Mutations in a minibinder against a Curtobacterium HIRAN domain-containing protein

A tyrosine on one of the target's strands lies against the first helix of the starting binder, in a site that also includes a methionine, an arginine and several charged loop residues. The target is the HIRAN domain-containing protein of Curtobacterium sp. MCPF17_047, possibly a single domain of it, and the binder has 81 residues in four helices. All structures and binding changes here are computed predictions, not observations.

Target sequence: MTADLRPLGGARLRIVGTAHVVPHSKRKTVGGDAYMLVREPKNQHDLNAVAVYDATRKVGYLARAKAASYAPQLDRIGAKGYRVAGEPPVDSMKLWVVLPPIAALRAYPTVERGGPTNKV

Starting binder sequence: DEETEKQVFRWYLAELIIELVEHLLKGDFKKAKKKTKKFIKKNDDNEKRVIEIIKIFIKIKKMSSKELKKIKKEAKKILNQ

Computed backbone of the complex, before any changes:
Amino acid sequence: MTADLRPLGGARLRIVGTAHVVPHSKRKTVGGDAYMLVREPKNQHDLNAVAVYDATRKVGYLARAKAASYAPQLDRIGAKGYRVAGEPPVDSMKLWVVLPPIAALRAYPTVERGGPTNKV
Amino acid sequence: DEETEKQVFRWYLAELIIELVEHLLKGDFKKAKKKTKKFIKKNDDNEKRVIEIIKIFIKIKKMSSKELKKIKKEAKKILNQ
Repeated sequence: MTADLRPLGGARLRIVGTAHVVPHSKRKTVGGDAYMLVREPKNQHDLNAVAVYDATRKVGYLARAKAASYAPQLDRIGAKGYRVAGEPPVDSMKLWVVLPPIAALRAYPTVERGGPTNKV
Repeated sequence: DEETEKQVFRWYLAELIIELVEHLLKGDFKKAKKKTKKFIKKNDDNEKRVIEIIKIFIKIKKMSSKELKKIKKEAKKILNQ
């Protein structure tokens, strides 16, 4: 199950750990205008880790400070993946996601399998 | 890990299917084809994925409106599983 966070808006944030993902021949196909966030609660380096995926592969992570802020709210929501917007790269290897404000994320309902209709 | 990458691909593929159905129900074959080509290009280093994407596009292109609405429902289930 996934949660689509794009309607919440937000500000762009740099995806970190991307240097090994953007081979020269794949530059134009890595990244894009949308990403999937996936929690890695068992990540040995950061229990708050939030991985970022494009259509093909993991492309990086949220920065450690941002992961610490966002991971508790993502865990409360309880989806397996979170759709977010991105900004396509322009003259740079830098890749960007658009993340909602924490307040908007805090208001996002927990994903439940209770009834046939969800308020989301 | 490998299982996560497979799952993420299935979510992206489900989203593609939904978009293709919406374009085809409007009669916009050109946009449906363009969207499929973009997705193929992002996955062009994985021949099995490319073949799967092409097979799905060919199948969806032949579908009636009733079948298109049905496969859209199935794709939405994948995103909610």

Each round mutates the working design, the best binder so far, and is compared with it.

The first round tests p.Tyr12Lys+p.Leu79His. Binder Tyr12, in helix 1, hydrogen-bonds to target Arg83 and the Tyr53 backbone and packs against Asp54 and Ala55. Binder Leu79, in helix 4, bonds through its backbone to target Thr2. Predicted affinity is far lower, and no reliable complex emerges. Replacing a packed ring with a positive charge near target Arg83 is a plausible cause, although His79 may contribute.

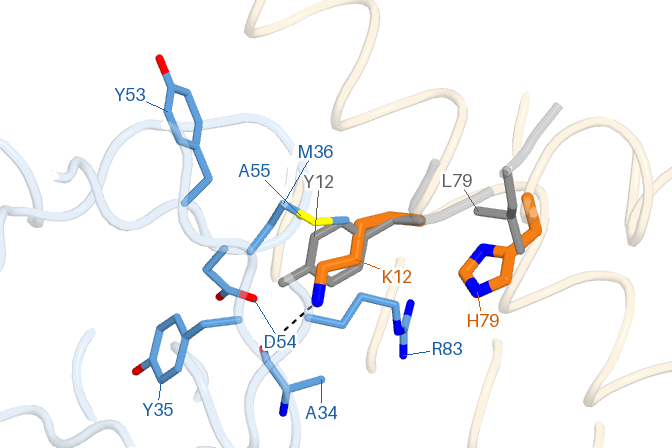
The p.Tyr12Lys+p.Leu79His variant near target Tyr53, Ala55 and Arg83, with old side chains gray, new ones orange and target residues blue. These views use one predicted model apiece and draw its polar contacts as dashes; the text follows the consensus of the predictions, so the two can differ.

In p.Asn43Ile+p.Gln81Ser, binder Asn43 of helix 2 only grazes target Ala55 and Thr56, and terminal Gln81 pairs its backbone with target Met1. The variant scores above the starting binder and becomes the working design. Both new residues keep the old contacts. Elsewhere, binder Val8 gains packing on target Met36, and binder Lys42 trades a backbone bond to target Thr56 for a salt bridge with Asp33. The benefit may therefore be indirect.

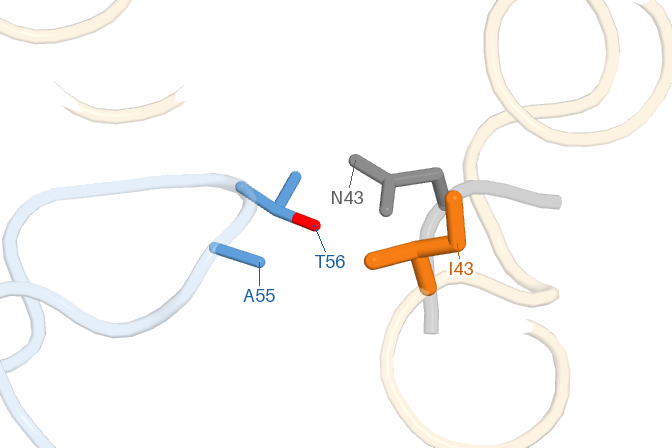
Binder p.Asn43Ile beside target Ala55 and Thr56.

Next, p.Glu15Ile+p.Ile60Leu changes a helix 1 glutamate that forms a salt bridge with target Arg83, and a helix 3 residue with no lasting target contact. The pair is predicted to be severely damaging. The binder cannot be placed reliably, possibly because target Arg83 loses its countercharge.

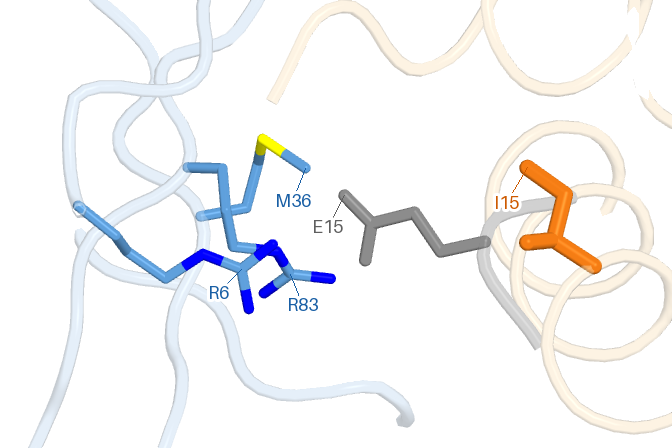
Binder p.Glu15Ile near target Met36 and Arg83, overlaid on the earlier pose.

With p.Thr4Met+p.Leu79Trp, the residues replaced are binder Thr4, which packs on target Val38 and Tyr53 from helix 1, and Leu79, bonded to target Thr2. Predicted affinity is about the same, so the working design stays. Binder Met4 keeps the packing, while Trp79 retains a backbone bond to target Thr2 and reaches Met36 and Arg83. Both positions appear to have room for larger side chains.

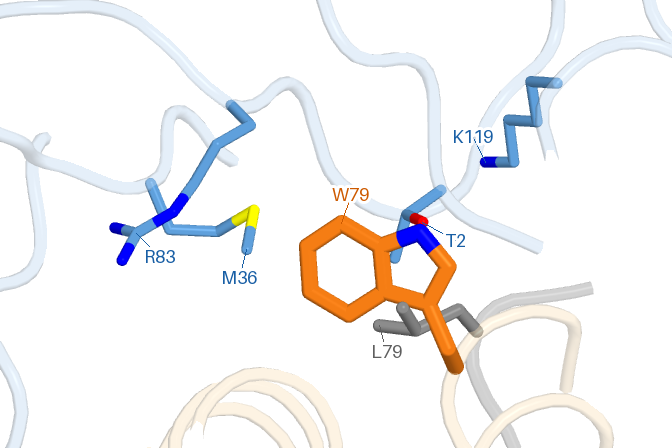
Binder p.Leu79Trp with target Thr2, Met36 and Arg83.

The pair p.Glu5Phe+p.Glu15Ile replaces binder Glu15, the partner of target Arg83, and Glu5 of helix 1, which packs on target Tyr53 and Arg57 and bonds to the Lys58 backbone. It scores far below the working design, with no dependable binding geometry. The lost salt bridge is again a suspect, leaving the effect of Phe5 unknown.

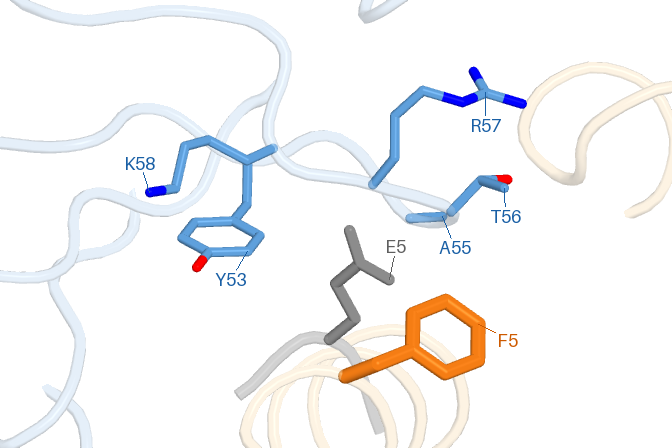
Binder p.Glu5Phe near target Tyr53, Arg57 and Lys58, overlaid on the earlier pose.

In p.Glu15Ala+p.Ser81Phe, the old residues supply the salt bridge to target Arg83 and the backbone pairing with target Met1. Predicted affinity is much lower. Binder Ala15 hardly reaches target Arg83, and binder Tyr12 also loses its hold on that arginine. Binder Phe81 leaves target Met1 for Gly114. Either disruption could account for the decline.

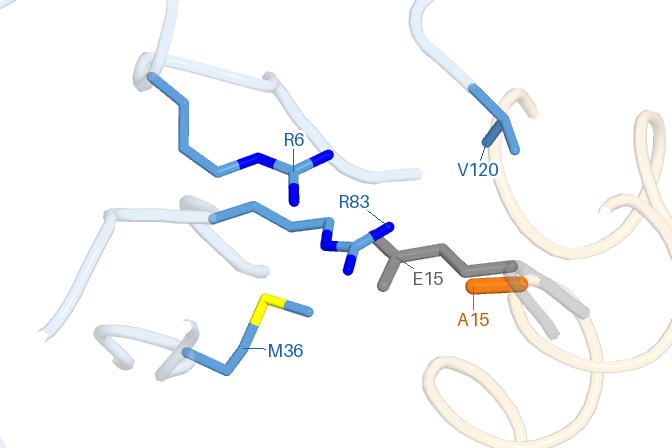
Binder p.Glu15Ala with target Arg6, Met36 and Arg83.

The following round, p.Glu15Leu+p.Lys42Gln, changes the binder's salt-bridge partners for target Arg83 and Asp33, respectively. The result is predicted to be strongly damaging, and the complex is poorly defined. Neutralizing both side chains probably removes attraction that helps orient helices 1 and 2.

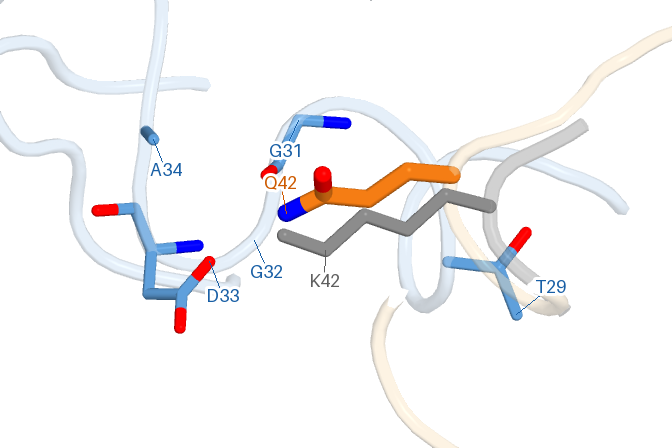
Binder p.Lys42Gln near target Gly31 and Asp33, overlaid on the earlier pose.

In p.Asp1Glu+p.Tyr12Glu, binder Asp1 only brushes target Tyr53. Binder Tyr12 by now bonds to target Arg83 and the backbones of Ala34, Met36 and Tyr53, and packs on Tyr35, Asp54 and Ala55. The variant scores far below the working design and has no trustworthy placement. Like lysine, glutamate probably fits poorly in a space suited to a ring.

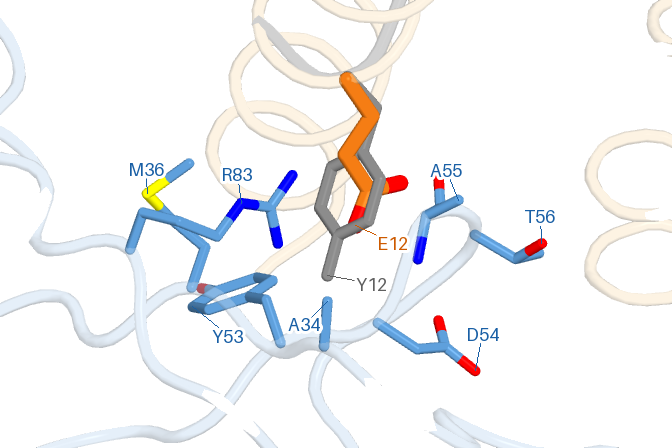
Binder p.Tyr12Glu among target Ala34, Tyr53, Asp54 and Arg83, overlaid on the earlier pose.

The combination p.Tyr12Phe+p.Glu15Ile alters both binder residues that bond to target Arg83, including the ring seated by target Tyr35 and Ala55. Predicted affinity is higher, and this becomes the working design. Binder Phe12 packs on target Ala34, Tyr35, Met36, Asp54 and Ala55, and Ile15 packs on Arg83. Binder Glu19 takes over the salt bridge to that arginine, while binder Asp44 loses its bridge to target Lys26. Since Ile15 fared badly alongside Tyr12, the positions appear coupled: a nonpolar neighbor may suit a ring with no hydroxyl to satisfy.

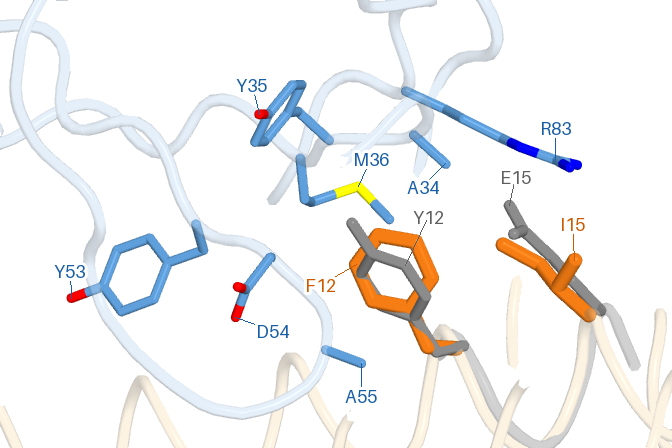
Binder p.Tyr12Phe+p.Glu15Ile against target Tyr35, Met36, Ala55 and Arg83.

With p.Val8Ala+p.Phe12Arg, helix 1 changes at Val8, which rests on target Tyr53, and at Phe12, packed between target Met36 and Ala55. This is predicted to be highly damaging, and no convincing complex forms. Shrinking one nonpolar side chain and charging the other likely dismantles the central packing.

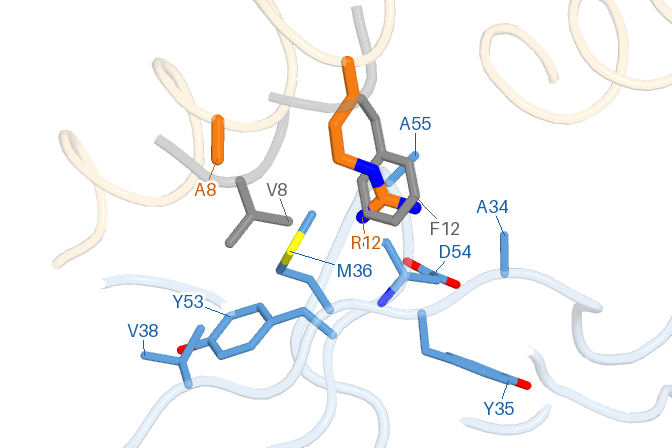
Binder p.Val8Ala+p.Phe12Arg near target Met36, Tyr53 and Ala55, overlaid on the earlier pose.

In p.Glu5Gly+p.Ser65Pro, binder Glu5 contacts target Tyr53, Arg57 and Lys58, whereas Ser65 in helix 4 has no regular target partner. The mutations are predicted to be tolerated, without a gain, and are not kept. Binder Gly5 scarcely touches target Tyr53, but binder Lys42 and Asp44 regain their bonds to target Thr56 and Lys26, which may compensate.

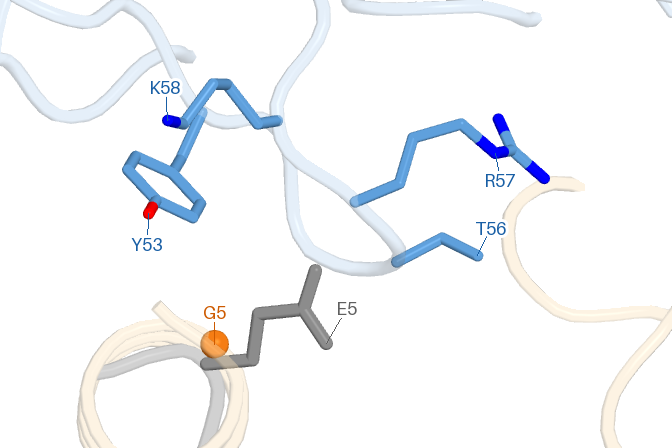
Binder p.Glu5Gly with target Tyr53, Arg57 and Lys58.

Next comes p.Lys41Glu+p.Asn80Met. Binder Lys41 in helix 2 makes no sustained target contact, and Asn80 in helix 4 lightly touches target Met1. The variant scores level with the working design, which stays. Binder Met80 packs on target Met1 and Glu41 grazes Thr29, but binder Lys38 loses a salt bridge to target Asp33. These changes may cancel.

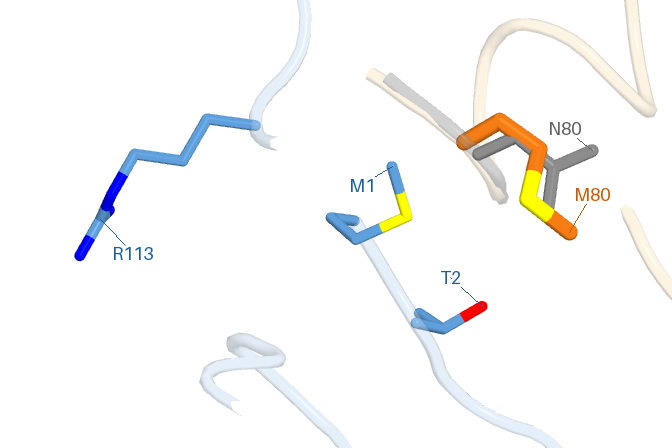
Binder p.Asn80Met near target Met1, Thr2 and Arg113.

The pair p.Leu20Asp+p.Arg49Phe replaces a helix 1 leucine with no stable target contact and a helix 3 arginine that skims target Ala55 and Thr56. Predicted affinity is far lower, with the binder's position unresolved. The sparse contacts do not explain this, though a charge in place of leucine could destabilize the binder's own fold.

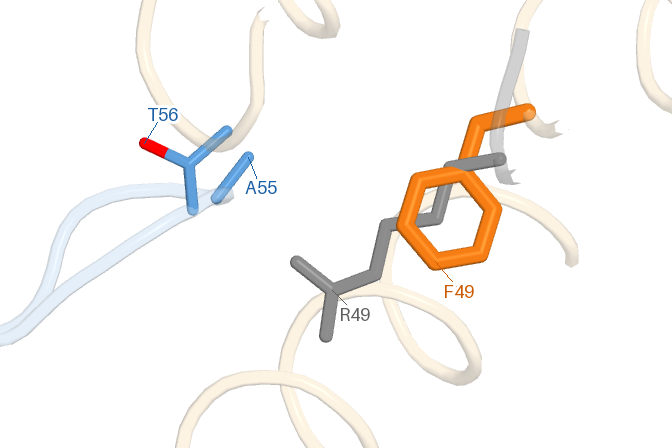
Binder p.Arg49Phe near target Ala55 and Thr56, overlaid on the earlier pose.

In p.Glu5Gln+p.Glu22Gln, binder Glu5 again starts from its contacts with target Tyr53, Arg57 and Lys58, while Glu22 in helix 1 has no steady partner. Predicted affinity is essentially unchanged, and neither mutation is retained. Binder Gln5 instead packs on target Thr56 and bonds to its backbone, suggesting that a charge is dispensable here.

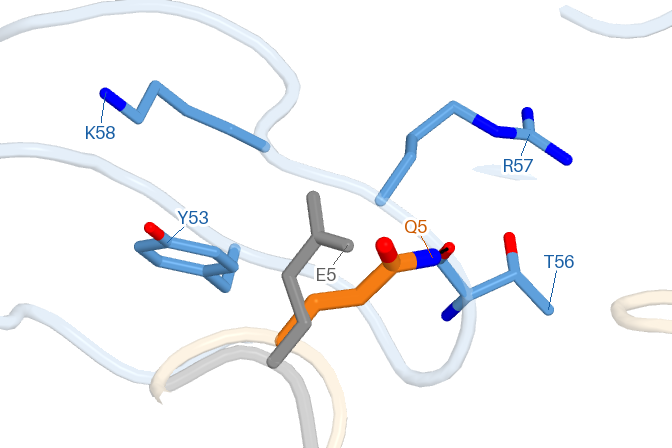
Binder p.Glu5Gln with target Tyr53, Thr56 and Arg57.

The round with p.Phe12Tyr+p.Leu79Phe changes the ring packed on target Ala34, Tyr35 and Met36, and the leucine bonded to target Thr2. It scores far below the working design. Binder Tyr12 bonds to the backbones of those three residues but no longer packs on Met36, and binder Ile43 loses packing on target Thr56. Binder Phe79 packs on target Thr2 and keeps a backbone bond to it. Because Trp79 was tolerated, the likelier cause is the return of Tyr12 beside Ile15.

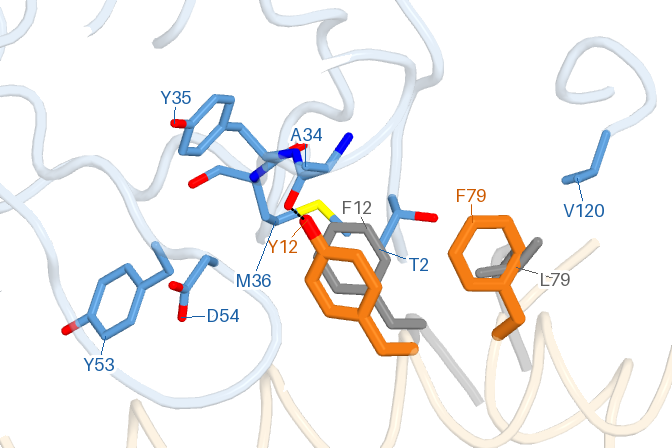
Binder p.Phe12Tyr+p.Leu79Phe with target Thr2, Ala34, Tyr35 and Met36.

In p.Glu5Ser+p.Ile53Thr, binder Glu5 touches target Tyr53, Arg57 and Lys58, and binder Ile53 in helix 3 has no persistent target contact. The pair is predicted to be advantageous and is carried forward. Binder Ser5 packs on target Tyr53 and bonds to the Thr56 backbone. Target Lys26 gains a backbone bond from binder Lys41 and a salt bridge from Asp44. Binder Ile43 shifts from target Thr56 to Ala55, and binder Glu19 releases target Arg83. Gln5 also bonded to target Thr56 without benefit, so the gain may reflect broader reseating, to which either mutation could contribute.

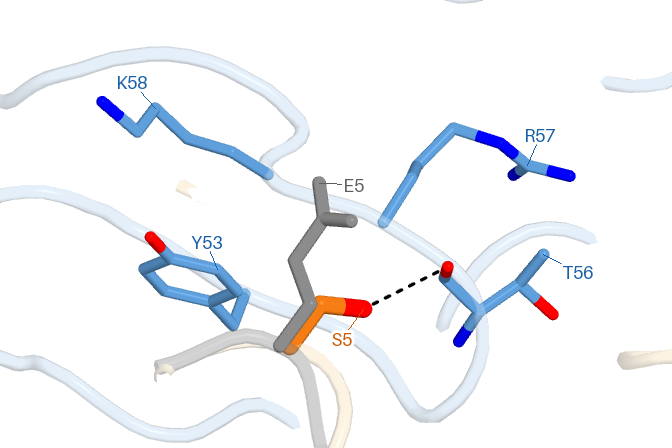
Binder p.Glu5Ser with target Tyr53, Thr56 and Arg57.

With p.Lys37Ile+p.Ile43Val, helix 2 changes at Lys37, which has no consistent target contact, and Ile43, which packs on target Ala55. Both together are predicted to be tolerated, and the working design stands. Binder Lys41 loses its bond to target Lys26, but Val43 still reaches Ala55, so the shorter branched side chain seems sufficient.

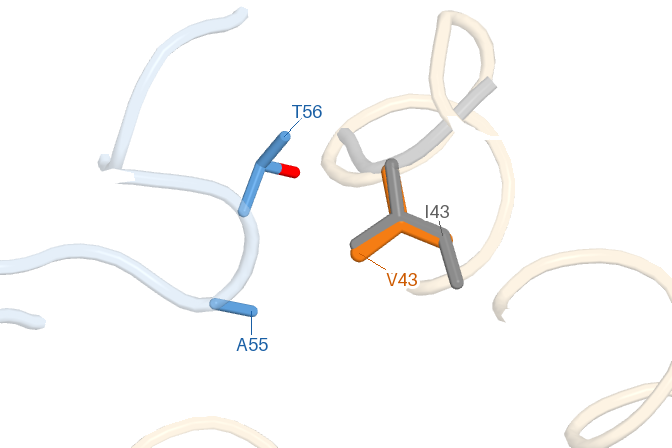
Binder p.Ile43Val beside target Ala55 and Thr56.

In p.Trp11Leu+p.Lys41Met, binder Trp11 of helix 1 covers target Thr2, Met36, Lys80 and Gly81. Binder Lys41 packs on target Thr29 and bonds through its backbone to Lys26. Predicted affinity is lower, and the pair is dropped. Binder Leu11 no longer reaches target Gly81, and Met41 keeps the backbone bond but loses Thr29. Reduced coverage at either position could be responsible.

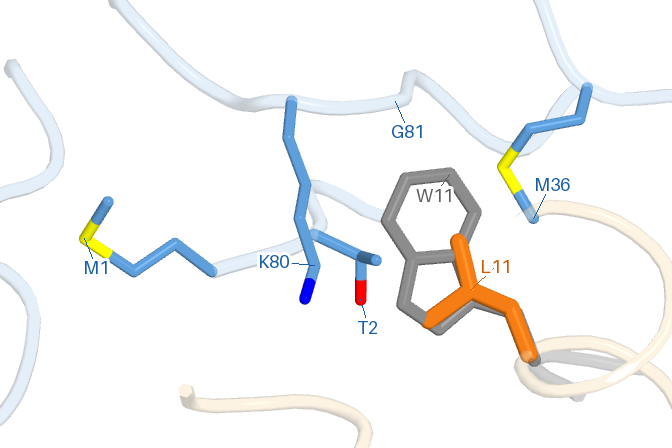
Binder p.Trp11Leu with target Thr2, Met36, Lys80 and Gly81.

The best design overall carries p.Glu5Ser+p.Tyr12Phe+p.Glu15Ile+p.Asn43Ile+p.Ile53Thr+p.Gln81Ser. Its predicted affinity is far higher than that of the starting binder, and its interface is modelled with confidence.

Final binder sequence: DEETSKQVFRWFLAILIIELVEHLLKGDFKKAKKKTKKFIKKIDDNEKRVIETIKIFIKIKKMSSKELKKIKKEAKKILNS

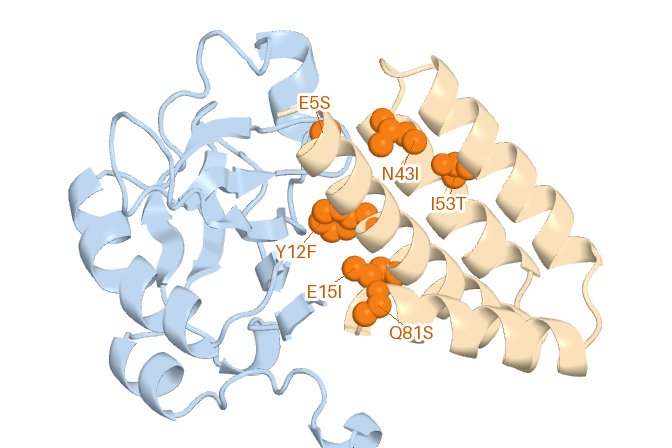
The final complex, with the target pale blue, the binder pale orange and side chains that differ from the start shown as orange spheres.

The predictions favor a largely nonpolar face on binder helix 1: Val8 on target Met36 and Tyr53, a large ring at position 11 reaching target Gly81, and Phe12 against the target stretches around Tyr35 and Ala55, paired with Ile15 on target Arg83. Position 5 accepts varied side chains, with serine in the best design, and a branched nonpolar residue at position 43 suits target Ala55. Around this core, binder Lys38 and Lys42 complement target Asp33, and binder Asp44 and Asp45 complement target Lys26 and Arg57. The binder's tail holds target Met1 and Thr2 through its backbone. The predictions argue against a charge at position 12 and against Tyr12 without Glu15, and, less certainly, against shrinking Val8 or Trp11 or introducing Asp20 with Phe49.